The starting design was a nanobody set against a DUF4440 domain-containing protein from Acetobacteraceae, with its three binding loops (CDR1 to CDR3) and part of its framework gathered around one target helix and the loop that follows it. All structures and outcomes described here were computed, and none was checked by experiment.

Target sequence: MIIDEPAAKAELEDLFAAYERALMANDIEALNGFFWPSPQALRFGDNGAAYGIEEIAAFRQGRAGGSPKRRLINTRIVAFGPDHGVATTEFEREGEARRGRQTQIWVRFQDLGWRIVSAHVSLVTTDTGA

Starting nanobody: QVQLQESGGGSVQAGGSLKLSCAASGRILRIASYGWFRQAPGQDREFVATIFRSGRTKYADSVKGRFTISRDNAKNTGYLQMNSLKPEDTAVYYCAALVDTNKNTRSFETYWGQGTQVTVSS

Residues are numbered sequentially along each chain, not by an antibody scheme. The target helix presented two acids, Glu54 and Glu55, which formed salt bridges with the binder's Arg53 and Arg56, respectively. Beside them, the binder's Phe52, Leu98 and Phe108 covered a nonpolar strip made of target Ile53, Ala57 and Ala58. Beyond the helix, binder Thr110 hydrogen-bonded to target Gln61, and the framework's Phe37 and Trp112 lay against target Gly62. Binder Arg106 rested on target Pro37, near target Arg115.

The first design changed Arg106 to Tyr and Thr110 to Ser, both in CDR3, and by the model's reckoning it bound more strongly than the start. Tyr106 kept the contact with target Pro37, added Ile53 and no longer put a positive charge near Arg115. Ser110 preserved the hydrogen bond to target Gln61, and binder Ala97 gained a backbone hydrogen bond to the same residue. Less repulsion and more nonpolar packing may explain the gain, although neither substitution was tested alone. This became the running best.

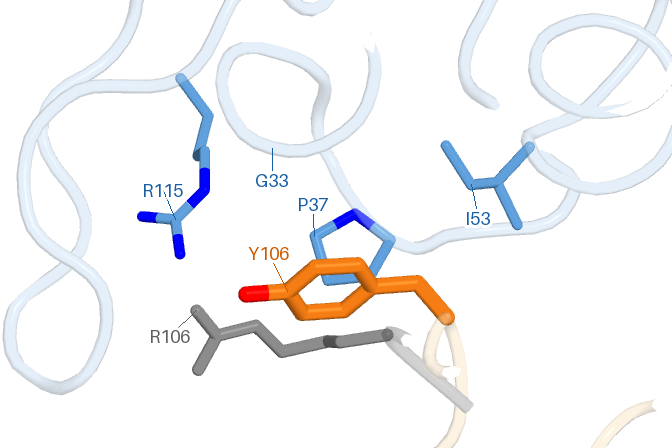
Arg106 to Tyr beside target Pro37, Ile53 and Arg115, with the old side chain in gray, the new one in orange and target residues in blue. Throughout, dashed lines are the polar contacts of just the one model drawn; some don't hold up in repeat predictions, and the text doesn't count them.

Changing Tyr106 to Lys and Ser110 to Asp was predicted to weaken binding. Lys106 made no lasting contact where the ring had covered target Pro37 and Ile53. Asp110 still hydrogen-bonded to target Gln61, but the backbone bond from binder Ala97 disappeared. Both gains in contact were thus undone, and Tyr106 and Ser110 were retained.

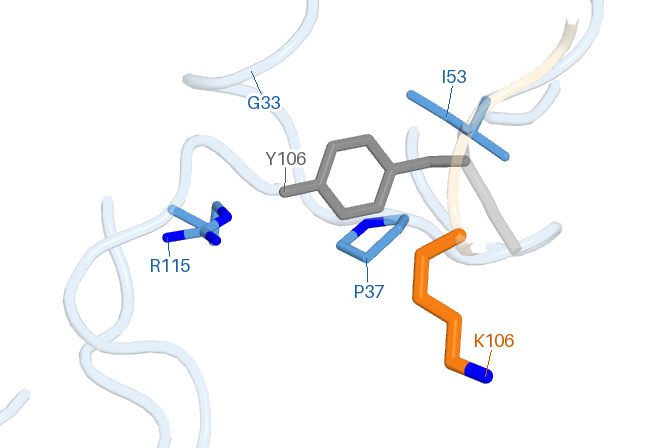
Tyr106 to Lys, with target Pro37, Ile53 and Arg115.

With Ala96 to Thr, at the base of CDR3, the modelled complex seemed more loosely bound. Alanine had only grazed target Gln61, whereas threonine hydrogen-bonded to it, so the contacts do not explain the decline. In general, a new hydrogen bond need not repay the cost of taking a hydroxyl out of water. Ala96 stayed.

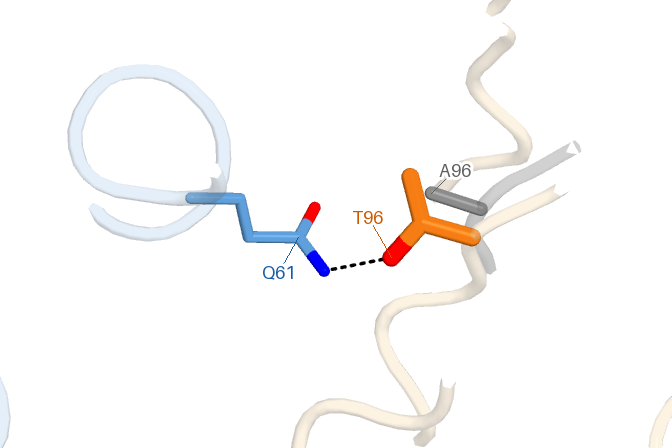
Ala96 to Thr, with target Gln61.

Judged against the running best, Phe52 to Val in CDR2 gave a firmer predicted hold. The ring had lain against target Glu55 and Ala58, and valine reached only Glu55. However, binder Thr50 and Lys58 now packed against target Phe59, although Lys58 gave up a hydrogen bond to the backbone of target Ala49 and Ser110 lost its packing on target Gln61. The smaller side chain may have let its neighbours settle closer to the helix. Val52 was carried forward.

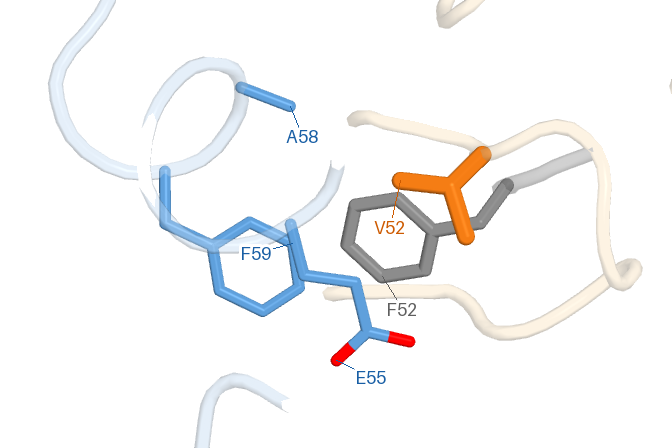
Phe52 to Val, with target Glu55, Ala58 and Phe59.

Versus this new running best, Phe108 to Leu in CDR3 was expected to bind about equally well. Phenylalanine had spanned target Ile53, Glu54 and Ala57. Leucine met only Glu54, while binder Val52 picked up target Phe59. The full reach of the ring appeared dispensable, but with no advantage to leucine, Phe108 remained.

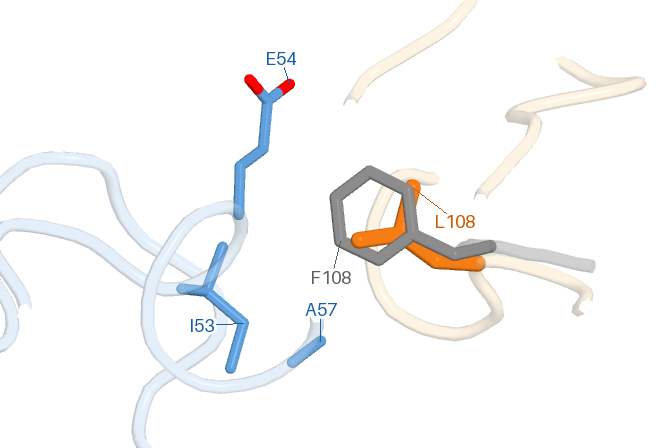
Phe108 to Leu, with target Ile53, Glu54 and Ala57.

Thr50 to Leu and Arg56 to Trp, both in CDR2, made a far worse predicted binder. The model could not place it reliably, so its contacts are unknown. Thr50 had touched target Phe59, and Arg56 had lain along target Tyr51 while pairing with Glu55. Losing that salt bridge or adding bulk could each have been responsible, and neither substitution was kept.

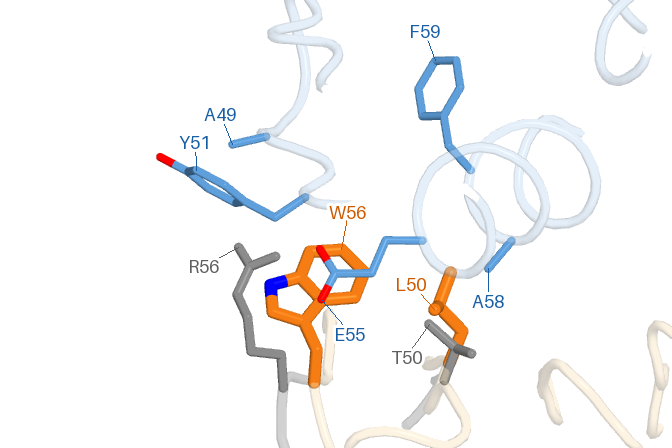
Arg56 to Trp and Thr50 to Leu, with target Tyr51, Glu55 and Phe59.

By the model's reckoning, the design with Leu98 to Gly and Tyr111 to Glu in CDR3 was far weaker than the running best. It yielded no trustworthy arrangement on the target. Leu98 had covered target Ala57, Ala58 and Gln61, whereas Tyr111 had only brushed Gln61. Glycine would remove that nonpolar cover and loosen the loop, though the new charge at 111 may also have mattered. The design was set aside.

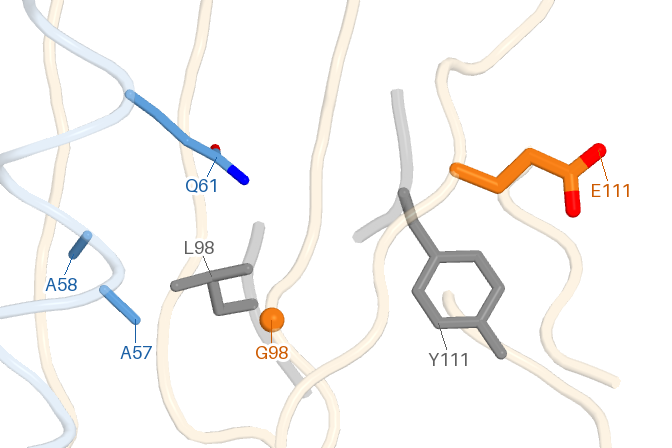
Leu98 to Gly and Tyr111 to Glu, with target Ala57, Ala58 and Gln61.

Lys58 to Leu in CDR2, together with Asp100 to Leu in CDR3, weakened computed binding. Leu58 lost the lysine's contact with target Phe59, and Leu100 merely skimmed target Glu54, where aspartate had made no lasting contact. Elsewhere, binder Arg30 gained a salt bridge to Glu54, but binder Phe37 and Ala97 lost their contacts with target Gln61. The losses apparently outweighed the gains, and the running best stood.

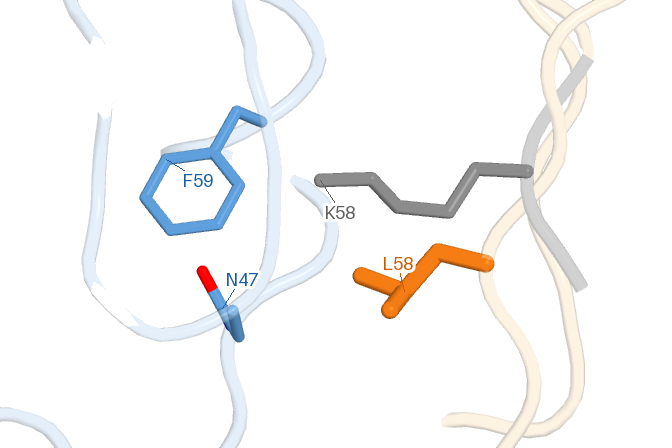
Lys58 to Leu, with target Asn47 and Phe59.

With Leu29 to Ser in CDR1, Ser54 to Thr in CDR2, and Val99 to Ile and Ser107 to Asp in CDR3, the modelled complex seemed more tightly bound. Binder position 54 only grazed target Glu55 before and after, and the other three never engaged the target steadily. The effect was therefore probably indirect. Binder Arg30 formed a salt bridge with target Glu54, perhaps because the loops had shifted, while Leu98 lost target Gln61 and Tyr106 lost target Ser38. No single substitution can be credited, and all four entered the running best.

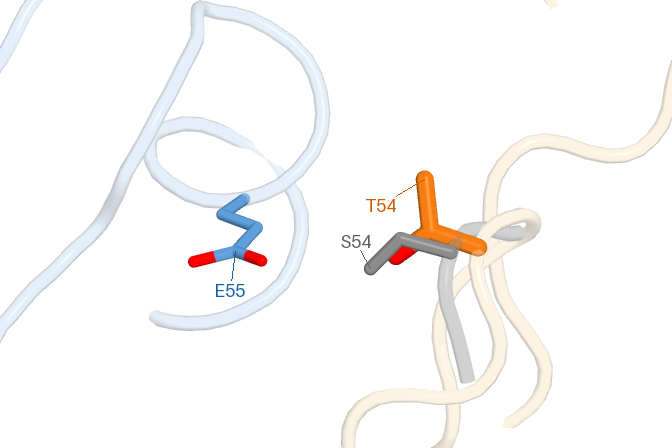
Ser54 to Thr, with target Glu55.

Phe108 to Leu was then tried in this background, and its predicted hold was neither firmer nor looser. Leucine again kept target Glu54 and let go of Ile53 and Ala57, while binder Leu98 regained target Gln61, possibly in compensation. Phe108 was retained.

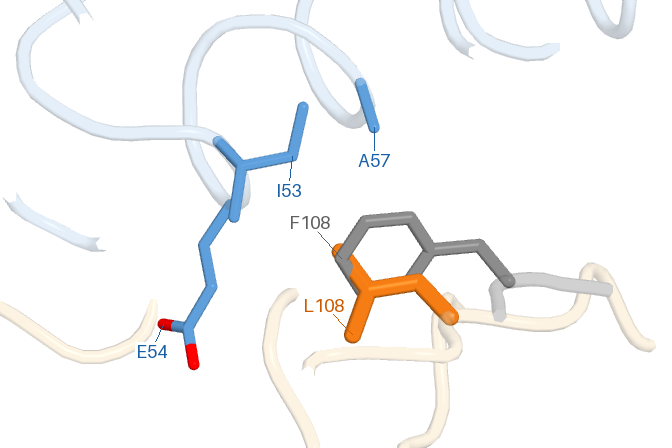
Phe108 to Leu, with target Ile53, Glu54 and Ala57.

Versus the running best, Ser33 to Thr in CDR1 was expected to be much the weaker binder. Serine had lightly touched target Ala58 and Gln61, and threonine packed against Ala58. At the same time, the Arg30 salt bridge to target Glu54 vanished, and binder Thr50 and Lys58 both left target Phe59. A single added methyl group may have propped the nanobody away from the helix. Ser33 stayed.

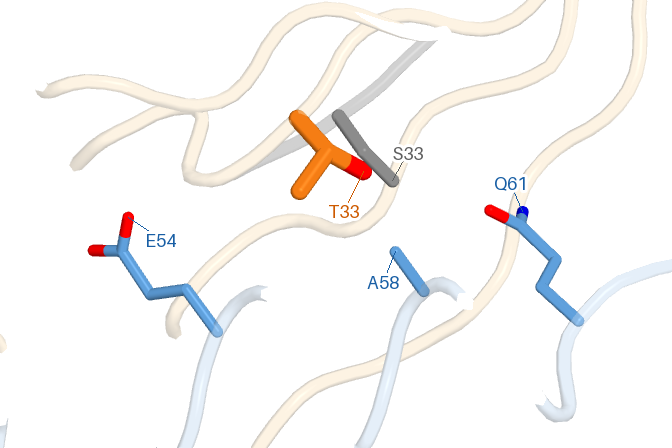
Ser33 to Thr, with target Glu54, Ala58 and Gln61.

Arg30 to Leu and Ser33 to Leu in CDR1, combined with Ala97 to Leu and Ser110 to Gln in CDR3, made a far worse predicted binder. No dependable complex emerged. The design removed the charge that Arg30 had paired with target Glu54 and enlarged three small residues next to target Gln61. Crowding would agree with the Thr33 result, but the blame cannot be divided, and all four were dropped.

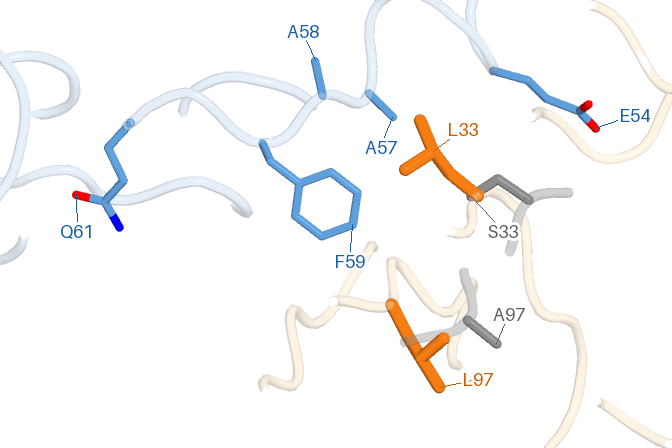
Ser33 to Leu and Ala97 to Leu, with target Glu54, Ala58 and Gln61.

By the model's reckoning, Ile28 to Thr in CDR1 with Phe108 to Leu bound about as well as the running best. Neither residue at binder position 28 held any lasting contact. Leu108 once more touched only target Glu54, and Leu98 recovered target Gln61. The running best was unchanged.

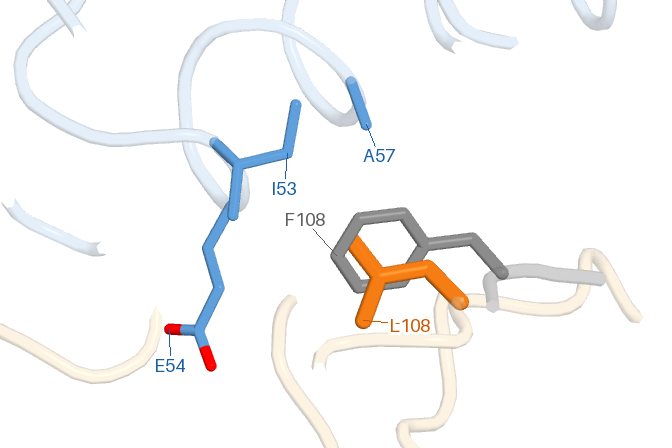
Phe108 to Leu, with target Ile53, Glu54 and Ala57.

Val52 to Ile and Leu98 to Lys were predicted to weaken binding greatly, leaving the nanobody's placement uncertain. Val52 had fitted against target Glu55 and Phe59, and Leu98 against Ala57 and Ala58. Those alanines offer nothing to offset a lysine's charge, which is a plausible cause, though the larger residue at 52 could have contributed. Neither was adopted.

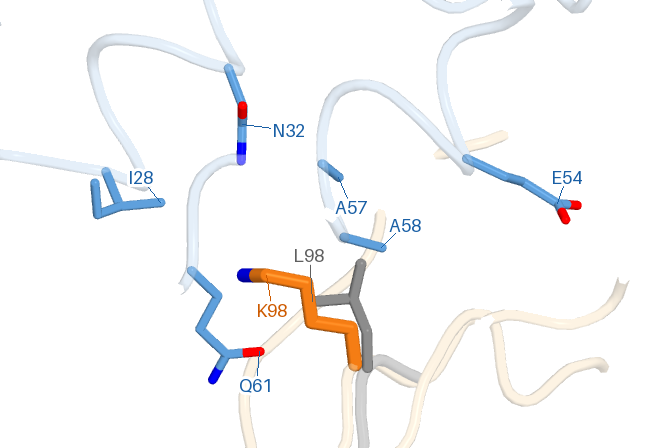
Leu98 to Lys, with target Glu54, Ala57, Ala58 and Gln61.

With Lys58 to Gln and Ser110 to Thr, the modelled complex seemed far more loosely bound. Gln58 still met target Phe59 but lacked the hydrogen bond that lysine by now made to the backbone of target Asn47. Thr110 kept its bond to target Gln61, yet the backbone bond from binder Ala97 was missing, as it had been earlier with Thr or Asp at 110. Binder Phe47 also replaced Phe37 against target Gly62. Either lost hydrogen bond could have mattered, and the design was discarded.

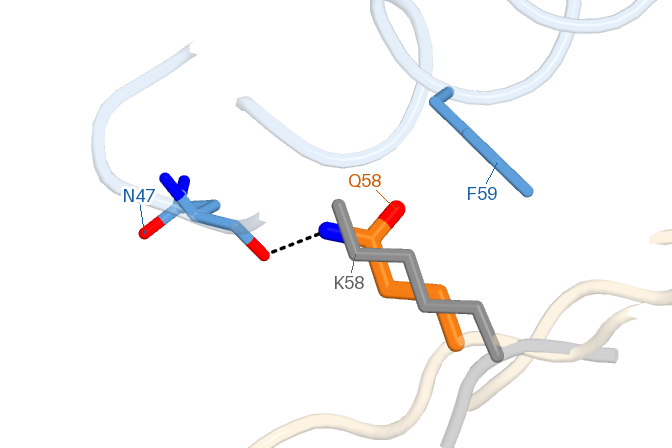
Lys58 to Gln, with target Asn47 and Phe59.

Judged against the running best, Thr50 to Ile, Arg53 to Trp and Thr54 to Ile in CDR2, with Leu98 to Ile in CDR3, gave a far looser predicted hold. The model found no convincing way to seat this design. It gave up the charge behind Arg53's salt bridge to target Glu54 and reshaped the side chains that had met target Phe59, Ala57 and Ala58. The individual effects could not be separated, and none of the substitutions was kept.

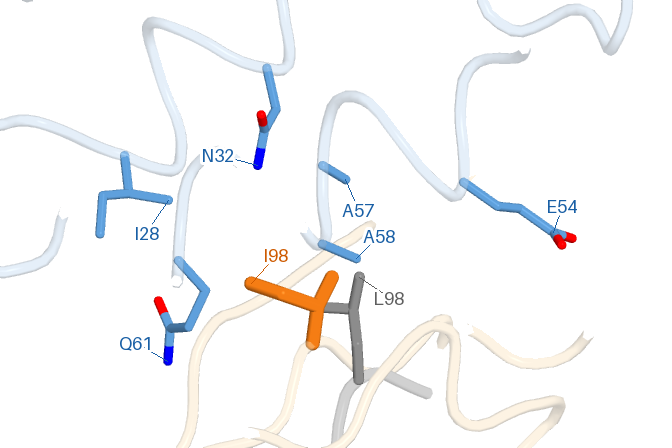
Leu98 to Ile, with target Glu54, Ala57, Ala58 and Gln61.

The best design overall therefore carried Leu29 to Ser, Phe52 to Val, Ser54 to Thr, Val99 to Ile, Arg106 to Tyr, Ser107 to Asp and Thr110 to Ser. It was predicted to bind far better than the start, through a confidently modelled interface.

Final nanobody: QVQLQESGGGSVQAGGSLKLSCAASGRISRIASYGWFRQAPGQDREFVATIVRTGRTKYADSVKGRFTISRDNAKNTGYLQMNSLKPEDTAVYYCAALIDTNKNTYDFESYWGQGTQVTVSS

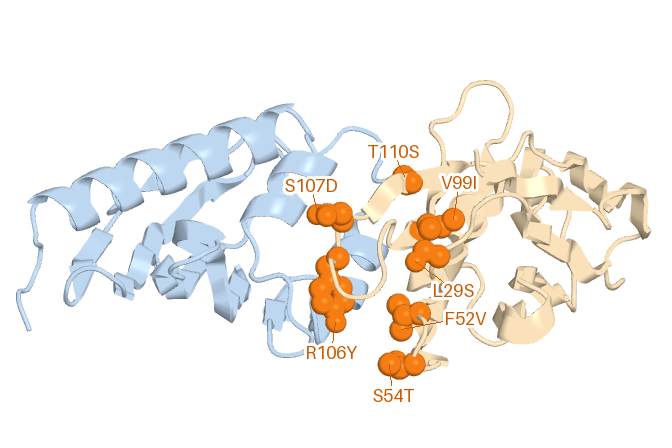
The whole final complex, with the target in pale blue, the binder in pale orange and side chains that differ from the start as orange spheres.

For this target, the predictions favored positive charge facing the helix's acids, with binder Arg30 and Arg53 on Glu54 and Arg56 on Glu55. They favored nonpolar cover alongside: leucine at binder position 98 over target Ala57 and Ala58, tyrosine at 106 over Pro37 and Ile53, and either phenylalanine or leucine at 108. A compact valine at 52 went with Thr50 and Lys58 reaching target Phe59, and that lysine also bonded to the target backbone. Around target Gln61, the preferred binder residues were small (Ser33, Ala96, Ala97 and Ser110), while framework Phe37 and Trp112 covered target Gly62.

The clearest thing to avoid was threonine in place of the smaller residues at 33 and 96, since each lowered predicted binding on its own. Less certainly, because the substitutions came in groups, the predictions disfavored replacing Leu98 or Lys58, trading the salt-bridging arginines for hydrophobic residues, and placing a positive charge at 106.